# Substitutions in a minibinder against a DUF192 domain-containing protein

The target was a bacterial DUF192 domain-containing protein.

Target sequence: MRLLYNDKEIVLYECKSFFSRLKGFMFTKNIDKALLFDRCNSIHTFFMKENIDVIMCDKDNNILYYYKDLGKNKVILPKKNVRKVFETPSNYFDIEIGKKMIISEN

Starting binder sequence: NLLARRIARFVDRVLPELAKMNKKNNGKFEEVYRELESLVKQLKAASSEEEQEKIIKKIAKVMARLIALVEELEAAEEN

The predicted pose of the binder on its target:
């Protein structure tokens, strides 16, 4: 899968299992891909090794919340209408609330 | 300490799932489970921020070992 926004794209991995969703980018340096957490409305950054961008979307991939360059040891409590969370390298996309993230199967 | 409370809640949510994984994998996660259970109890009982920070660092090390064990298990399944 690939995640697309405007003129940029990045490799996207969906975290489906409990432990893949638990791990996320914990203990990870040199992040070069994005993660998708479907059926998700909250996040934490415990045990992170670098900052990330967090993009929270509704079921139709409309961007509802955007947390740029989010540092470690943070919690974002459940957000209304959020159904998907994307984690990307810090400052990778120039996100605008109300626009859409696009998922391409390849 | 807000961070200590949040880490304790996080570990409390992990422990039941880890117990299920441990049973499914013939006790492979028993040591990590017992260590996390003990550390979260210590974190909840700690009253100083200095002590809490030391315990959180220990939790981080055990969490890293947990992730490594899961990755090792997944690699073995691919062979």
């Amino acid at each position: 899968m690939r995640l697309l926004y405007n003129d940029k794209e990045i490799v996207l991995y969906e975290c489906k299992s409990f432990f893949s969703r638990l791990k996320g980018f914990m203990f990870t340096k040199n992040i070069d891909k994005a993660l998708l957490f479907d059926r998700c409305n909250s996040i934490h950054t415990f045990f992170m090794k670098e900052n990330i961008d967090v993009i929270m979307c509704d079921k139709d991939n409309n961007i509802l919340y955007y947390y740029k360059d989010l540092g470690k040891n943070k919690v974002i409590l459940p957000k209304k209408n959020v159904r998907k969370v994307f984690e990307t390298p810090s400052n990778y996309f120039d996100i605008e609330i109300g626009k859409k993230m696009i998922i391409s199967e390849n | 300490n807000l961070l200590a409370r949040r880490i304790a809640r996080f570990v409390d949510r992990v422990l039941p799932e880890l117990a299920k994984m441990n049973k499914k994998n013939n006790g492979k996660f028993e040591e990590v489970y017992r260590e996390l259970e003990s550390l979260v109890k210590q974190l909840k009982a700690a009253s100083s921020e200095e002590e809490q920070e030391k315990i959180i660092k220990k939790i981080a090390k055990v969490m890293a070992r947990l992730i490594a064990l899961v990755e090792e298990l997944e690699a073995a399944e691919e062979n």

All structures and outcomes came from comparing computer predictions, and none was measured.

## 1. Mutant p.Leu18Val/p.Ala60Gly

The p.Leu18Val/p.Ala60Gly mutant came out ahead of the starting design in the prediction and became the current lead. In binder helix 1, Val18 grazed target Phe19, as leucine had. In helix 3, Ala60 had rested on target Phe47, whereas Gly60 only brushed Phe27 and Phe47. Binder Phe10 and Met63 both left Phe47, and Met63 reached target Leu22. Smaller residues may have let the helices settle differently, but neither substitution could be credited separately.

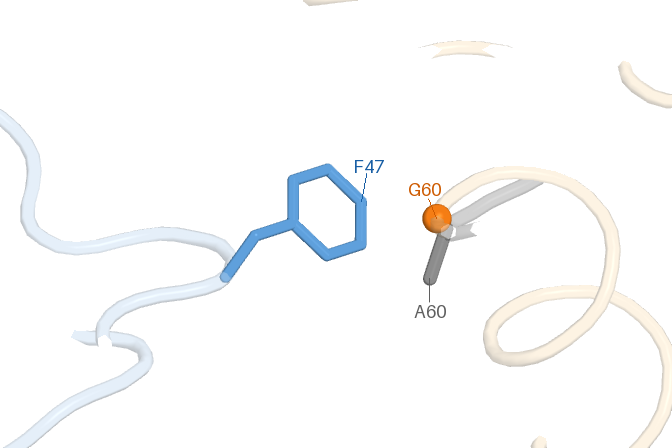
The p.Ala60Gly substitution beside target Phe47, with the old side chain in gray, the new one in orange and target residues in blue. The close-ups each come from a single predicted structure, whose polar contacts are dashed; the text counts only contacts that most of the models share.

## 2. Mutant p.Leu3Tyr

The p.Leu3Tyr mutant scored below the current lead. Near the start of helix 1, tyrosine kept leucine's contacts with target Phe46 and Asn73 and added a hydrogen bond to Asn73. The contacts did not explain the decline, although a rigid ring may fit these loops less well than leucine.

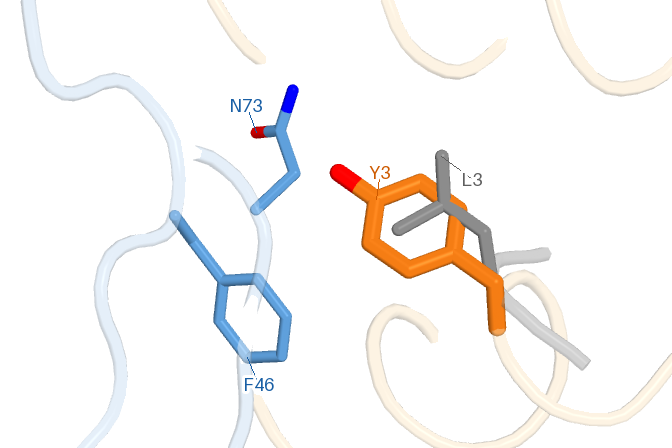
The p.Leu3Tyr substitution with target Phe46 and Asn73.

## 3. Mutant p.Leu3Phe/p.Met63Phe

Combining p.Leu3Phe/p.Met63Phe put the design behind in the prediction. Binder Phe3 still lay against target Phe46 and Asn73. In helix 3, Phe63 retained target Phe27 and exchanged Leu22 for Phe47. Binder Ile56 also gained Phe47, while Arg6 lost Phe46. Given the tyrosine result, the ring at position 3 was a plausible cause.

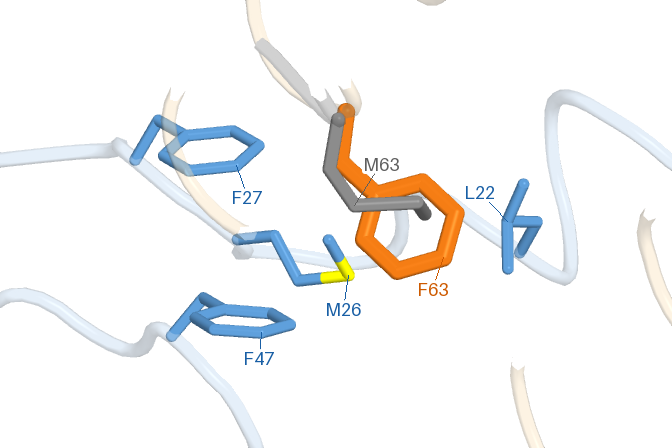
The p.Met63Phe substitution with target Leu22, Met26, Phe27 and Phe47.

## 4. Mutant p.Ile67Phe

The p.Ile67Phe mutant scored above the current lead and replaced it. In that lead, Ile67 of helix 3 had packed only against target Lys23. Phenylalanine spanned Phe19, Leu22, Lys23, Met26 and Phe27, where the target helix gives way to a loop. Binder Ile56 gained target Phe47, and Met63 lost Leu22. The broad ring probably covered this largely hydrophobic surface more fully than isoleucine could.

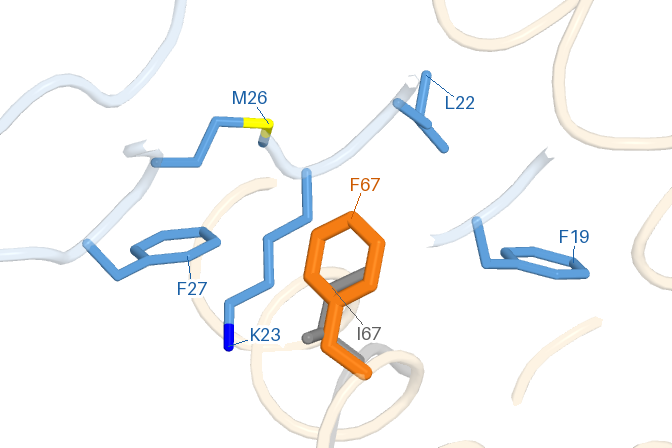
The p.Ile67Phe substitution with target Phe19, Leu22, Lys23, Met26 and Phe27.

## 5. Mutant p.Arg6Thr/p.Ile59Met

With p.Arg6Thr/p.Ile59Met, the design came out behind in the prediction. Arg6 in helix 1 had lain along target Phe46 and Val75, but threonine reached only Phe46. In helix 3, Met59 barely met target Phe47, which isoleucine had packed against. Binder Ile7 and Ile56 also lost Phe47. Poorer coverage of that ring may have mattered, though the substitutions were not separated.

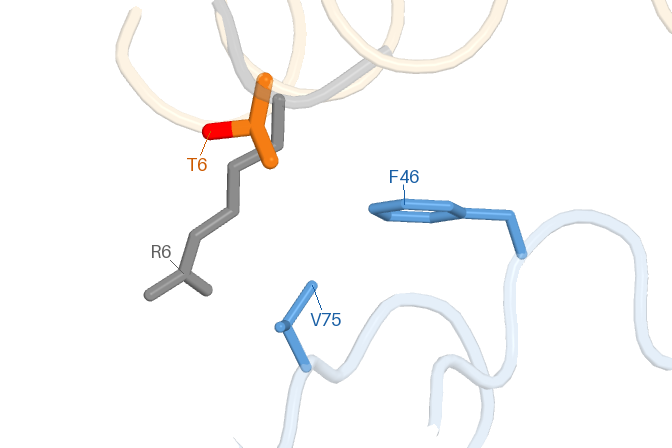
The p.Arg6Thr substitution with target Phe46 and Val75.

## 6. Mutant p.Arg6Gln

The p.Arg6Gln mutant scored about level with the current lead and was not adopted. Glutamine stayed on target Phe46 and gave up Val75. Neither the positive charge nor the Val75 contact therefore appeared essential, so losing them was unlikely to explain the preceding result.

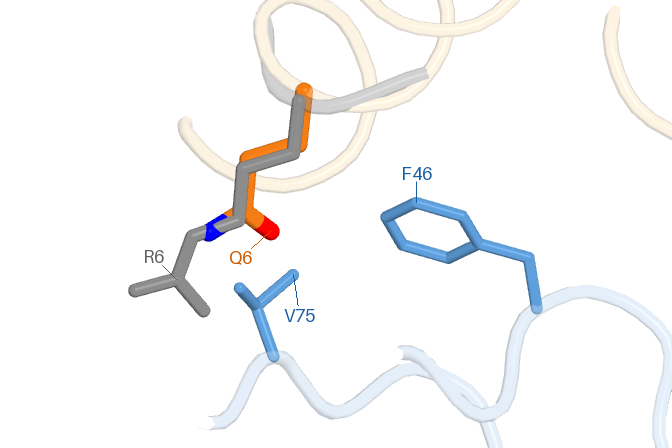
The p.Arg6Gln substitution with target Phe46 and Val75.

## 7. Mutant p.Ala64Tyr/p.Leu66Phe

The double substitution p.Ala64Tyr/p.Leu66Phe scored below the current lead. Both helix 3 positions kept their target partners, Phe27 for Tyr64 and Phe19 for Phe66, but binder Val70 lost Phe19. The larger side chains found no new partners, and the ring at position 66 may have crowded its neighbor away.

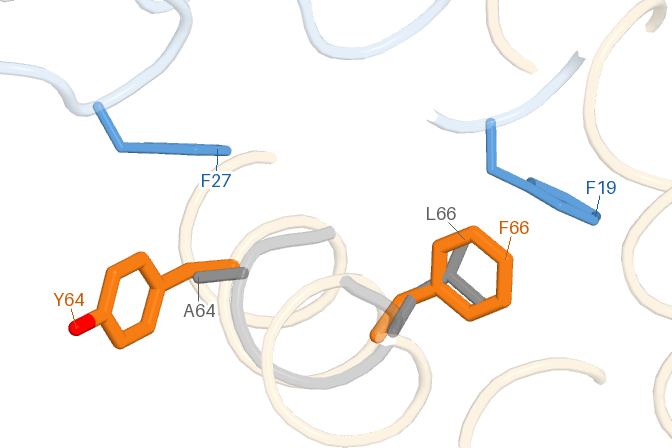
The p.Ala64Tyr/p.Leu66Phe substitutions with target Phe19 and Phe27.

## 8. Mutant p.Leu3Lys/p.Arg6Asn

In the prediction, p.Leu3Lys/p.Arg6Asn came out behind. Binder Lys3 kept target Asn73 but lost Phe46, while Asn6 kept Phe46 but lost Val75. Binder Ile7 no longer reached target Phe47. Replacing leucine with a charged residue probably loosened the hydrophobic packing at this end of helix 1, although asparagine may have contributed.

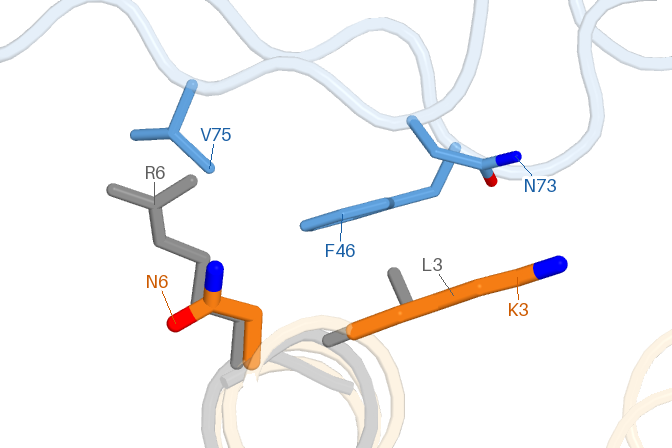
The p.Leu3Lys/p.Arg6Asn substitutions with target Phe46, Asn73 and Val75.

## 9. Mutant p.Gly60Thr/p.Val70Pro

The p.Gly60Thr/p.Val70Pro mutant scored far below the current lead. Binder Thr60 pressed on target Phe47, and Pro70 kept valine's contact with Phe19. Binder Phe10 and Met63 regained Phe47, but Ile56 lost it, Leu3 lost Phe46 and Arg6 lost Val75. Proline lacks the backbone hydrogen bond donor that a helix needs and could have distorted helix 3. Added bulk at position 60 could also have shifted the fit.

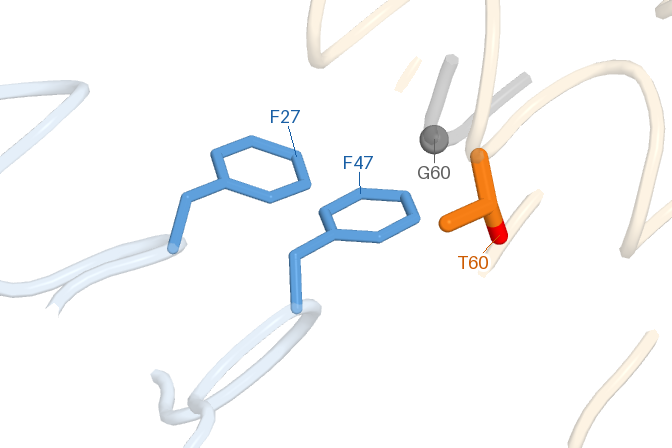
The p.Gly60Thr substitution with target Phe27 and Phe47.

## 10. Mutant p.Ile56Ser/p.Leu66Tyr

Introducing p.Ile56Ser/p.Leu66Tyr left the design far behind in the prediction. In helix 3, the small, polar Ser56 only skimmed target Phe47, against which isoleucine had packed, and Tyr66 remained on Phe19. Binder Ile7 lost Phe47 as Phe10 gained it. Less hydrophobic cover at position 56, another ring at position 66, or both could have been responsible.

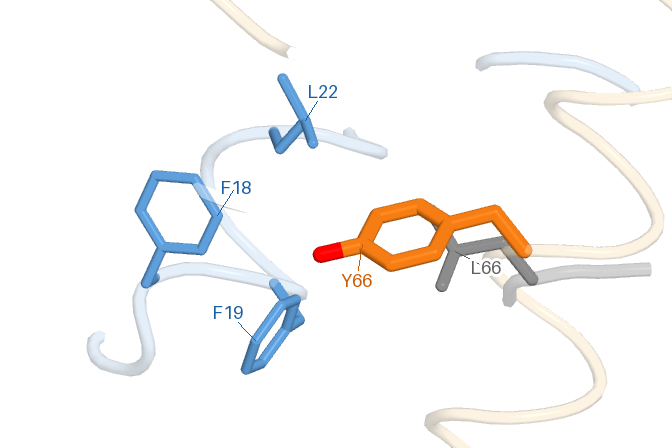
The p.Leu66Tyr substitution with target Phe18, Phe19 and Leu22.

## 11. Mutant p.Val18Arg

The single substitution p.Val18Arg scored far below the current lead. Binder Val18 had by now come to rest on target Phe19, whereas arginine made no lasting contact with the target. Binder Phe10 again picked up target Phe47. A long, charged side chain was apparently a poor replacement for a compact hydrophobic one beside the Phe19 ring.

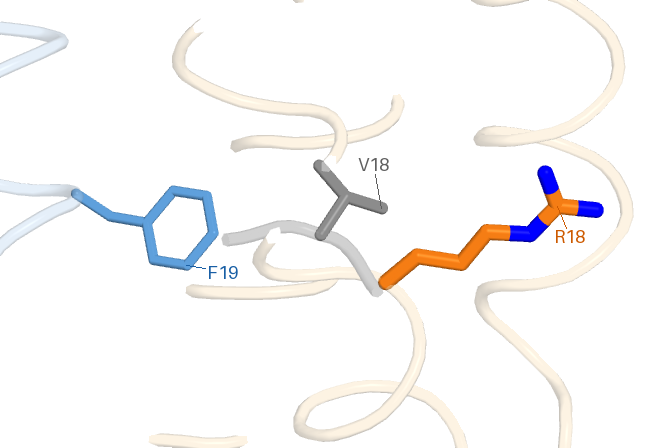
The p.Val18Arg substitution with target Phe19.

## 12. Mutant p.Phe10Leu/p.Met63Phe

The p.Phe10Leu/p.Met63Phe mutant came out ahead in the prediction and became the current lead. In helix 1, Phe10 had touched target Leu22, Met26, His44 and Phe46, of which leucine kept only Leu22. Binder Phe63 added target Phe47 to the Phe27 contact that methionine had made, and Val14 gained Phe18.

Shrinking position 10 may have made room for a ring from helix 3. Phe63 had fared differently in mutant 3, which carried Phe3, Phe10 and Ile67, so its value may have depended on its surroundings. Neither substitution was tested alone.

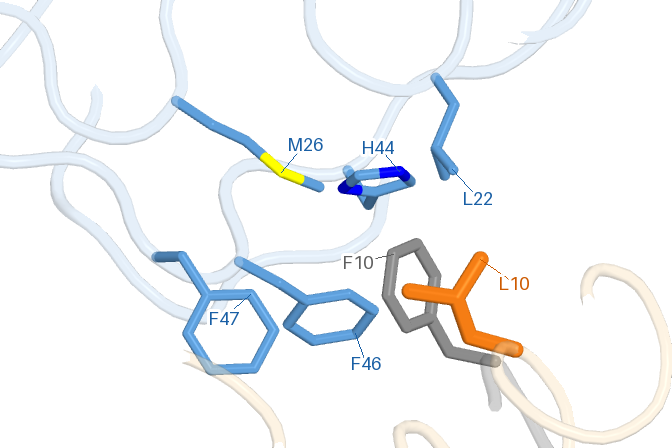
The p.Phe10Leu substitution with target Leu22, Met26, His44, Phe46 and Phe47.

## 13. Mutant p.Leu73Val

The prediction was essentially unchanged by p.Leu73Val, and the current lead stayed. Neither leucine nor valine at this helix 3 position held a steady contact with the target, which probably explained the tolerance.

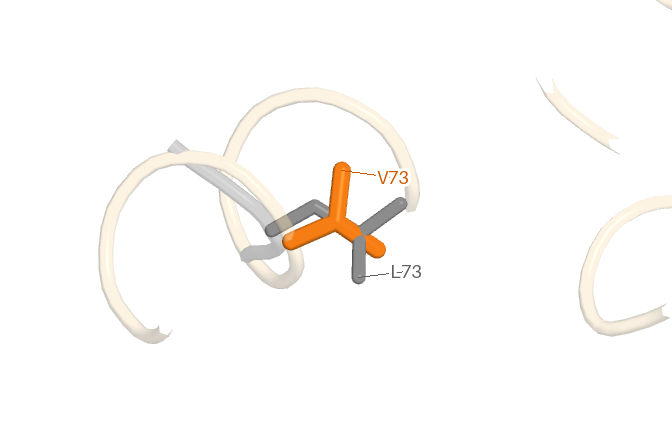
The p.Leu73Val substitution, with no target residue close enough to be drawn.

## 14. Mutant p.Arg13Glu/p.Ala64Tyr

The p.Arg13Glu/p.Ala64Tyr mutant scored on a par with the current lead and was not carried forward. In helix 1, Glu13 grazed target Phe18 just as arginine had, despite the reversed charge. Binder Tyr64 kept alanine's contact with target Phe27. This apparent tolerance of tyrosine pointed toward Phe66 as the liability in mutant 7, although the backgrounds differed.

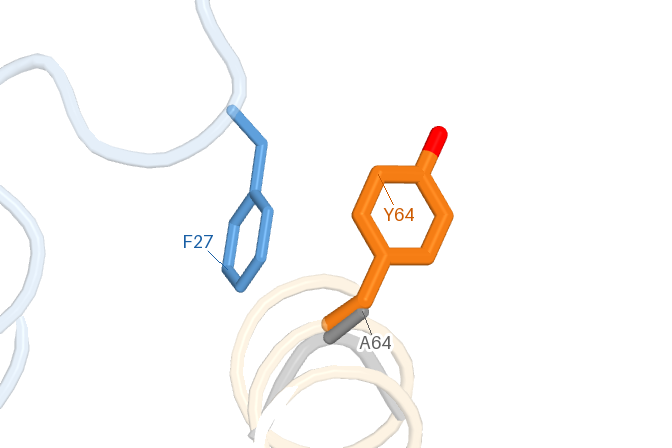
The p.Ala64Tyr substitution with target Phe27.

## 15. Mutant p.Arg13Trp/p.Phe63Tyr

The pair p.Arg13Trp/p.Phe63Tyr came out behind in the prediction. Binder Trp13 turned a glancing contact with target Phe18 into closer packing, and Tyr63 retained Phe27 and Phe47. These contacts did not account for the result. Burying a hydroxyl among nonpolar rings may have been costly, as may the bulk of tryptophan.

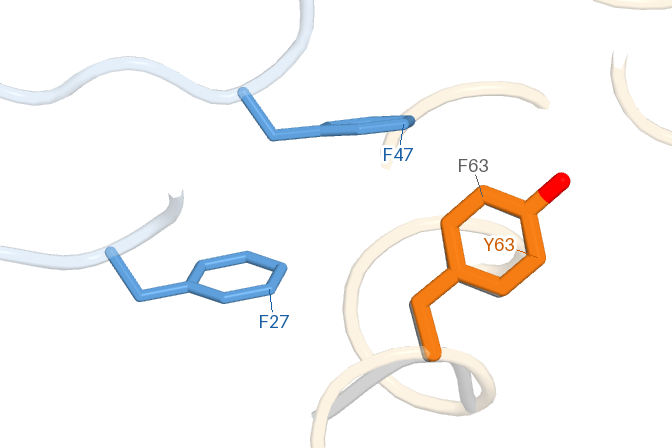
The p.Phe63Tyr substitution with target Phe27 and Phe47.

## 16. Mutant p.Arg6Gln/p.Glu35Gln

With p.Arg6Gln/p.Glu35Gln, the design roughly matched the current lead, which was retained. Binder Gln6 again kept target Phe46 and lost Val75. Position 35, in helix 2, had no stable target contact before or after. Neither charge seemed important to the predicted interface.

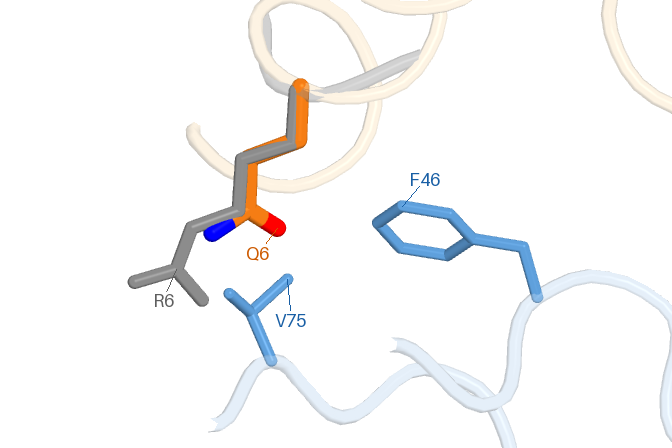
The p.Arg6Gln substitution with target Phe46 and Val75.

## 17. Mutant p.Arg13Leu/p.Val14Phe

The p.Arg13Leu/p.Val14Phe mutant scored far below the current lead. In helix 1, Leu13 packed against target Leu22, whereas arginine had brushed Phe18. Binder Phe14 kept Leu22 but traded Phe18 for Phe19. Binder Leu10 gained target Phe46, and Phe67 shifted from Leu22 to Phe19. The ring at position 14 may have displaced Phe67, though a contribution from Leu13 could not be excluded.

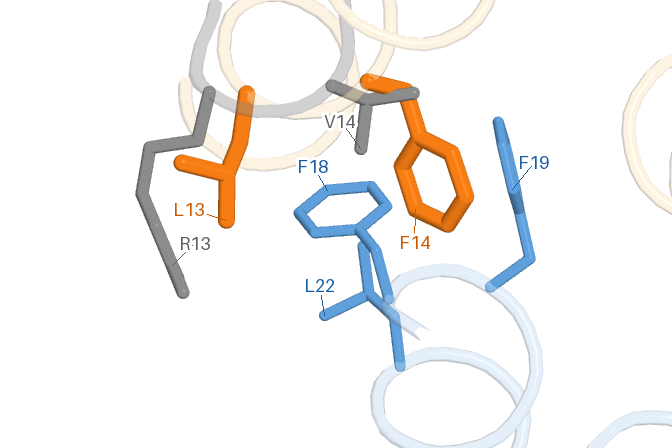
The p.Arg13Leu/p.Val14Phe substitutions with target Phe18, Phe19 and Leu22.

## Final design and target preferences

Mutant 12 was the best design overall, carrying p.Phe10Leu/p.Leu18Val/p.Ala60Gly/p.Met63Phe/p.Ile67Phe. It scored far above the starting design, and its interface was predicted with confidence.

Final binder sequence: NLLARRIARLVDRVLPEVAKMNKKNNGKFEEVYRELESLVKQLKAASSEEEQEKIIKKIGKVFARLFALVEELEAAEEN

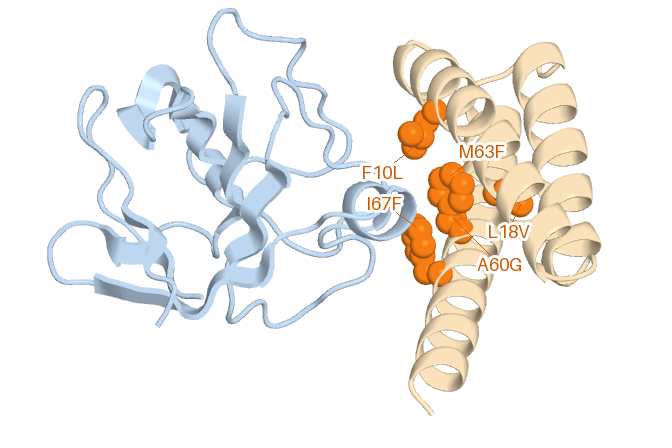
The whole final complex, with the target in pale blue, the binder in pale orange and side chains that differ from the start as orange spheres.

The predictions favored closely fitted hydrophobic side chains on binder helices 1 and 3. The clearest gain from a single substitution was Phe67, which ended up against target Leu22, Lys23, Met26 and Phe27. Binder Phe63, bridging target Phe27 and Phe47, was favored together with the smaller Leu10 on target Leu22.

Elsewhere, the favored design was mostly aliphatic. Binder Leu3 and Ile7 covered target Phe46, and Ile7 and Ile56 covered Phe47, with glycine nearby at position 60. Binder Val14 met target Phe18 and Leu22, while Val18, Met21, Leu66 and Val70 surrounded Phe19. Binder Glu71 formed a salt bridge with target Lys23, although its contribution was never tested. Glutamine at position 6, valine at 73 and, in paired changes, Glu13, Gln35 and Tyr64 were tolerated without gain.

The predictions most directly disfavored tyrosine at binder position 3 and arginine at 18. Evidence from pairs also argued, less firmly, against phenylalanine or lysine at 3, rings at 14 or 66, large hydrophobic residues at 13, serine at 56, tyrosine at 63 and proline within helix 3. On this target rich in phenylalanine, added rings were favored only where there appeared to be room for them.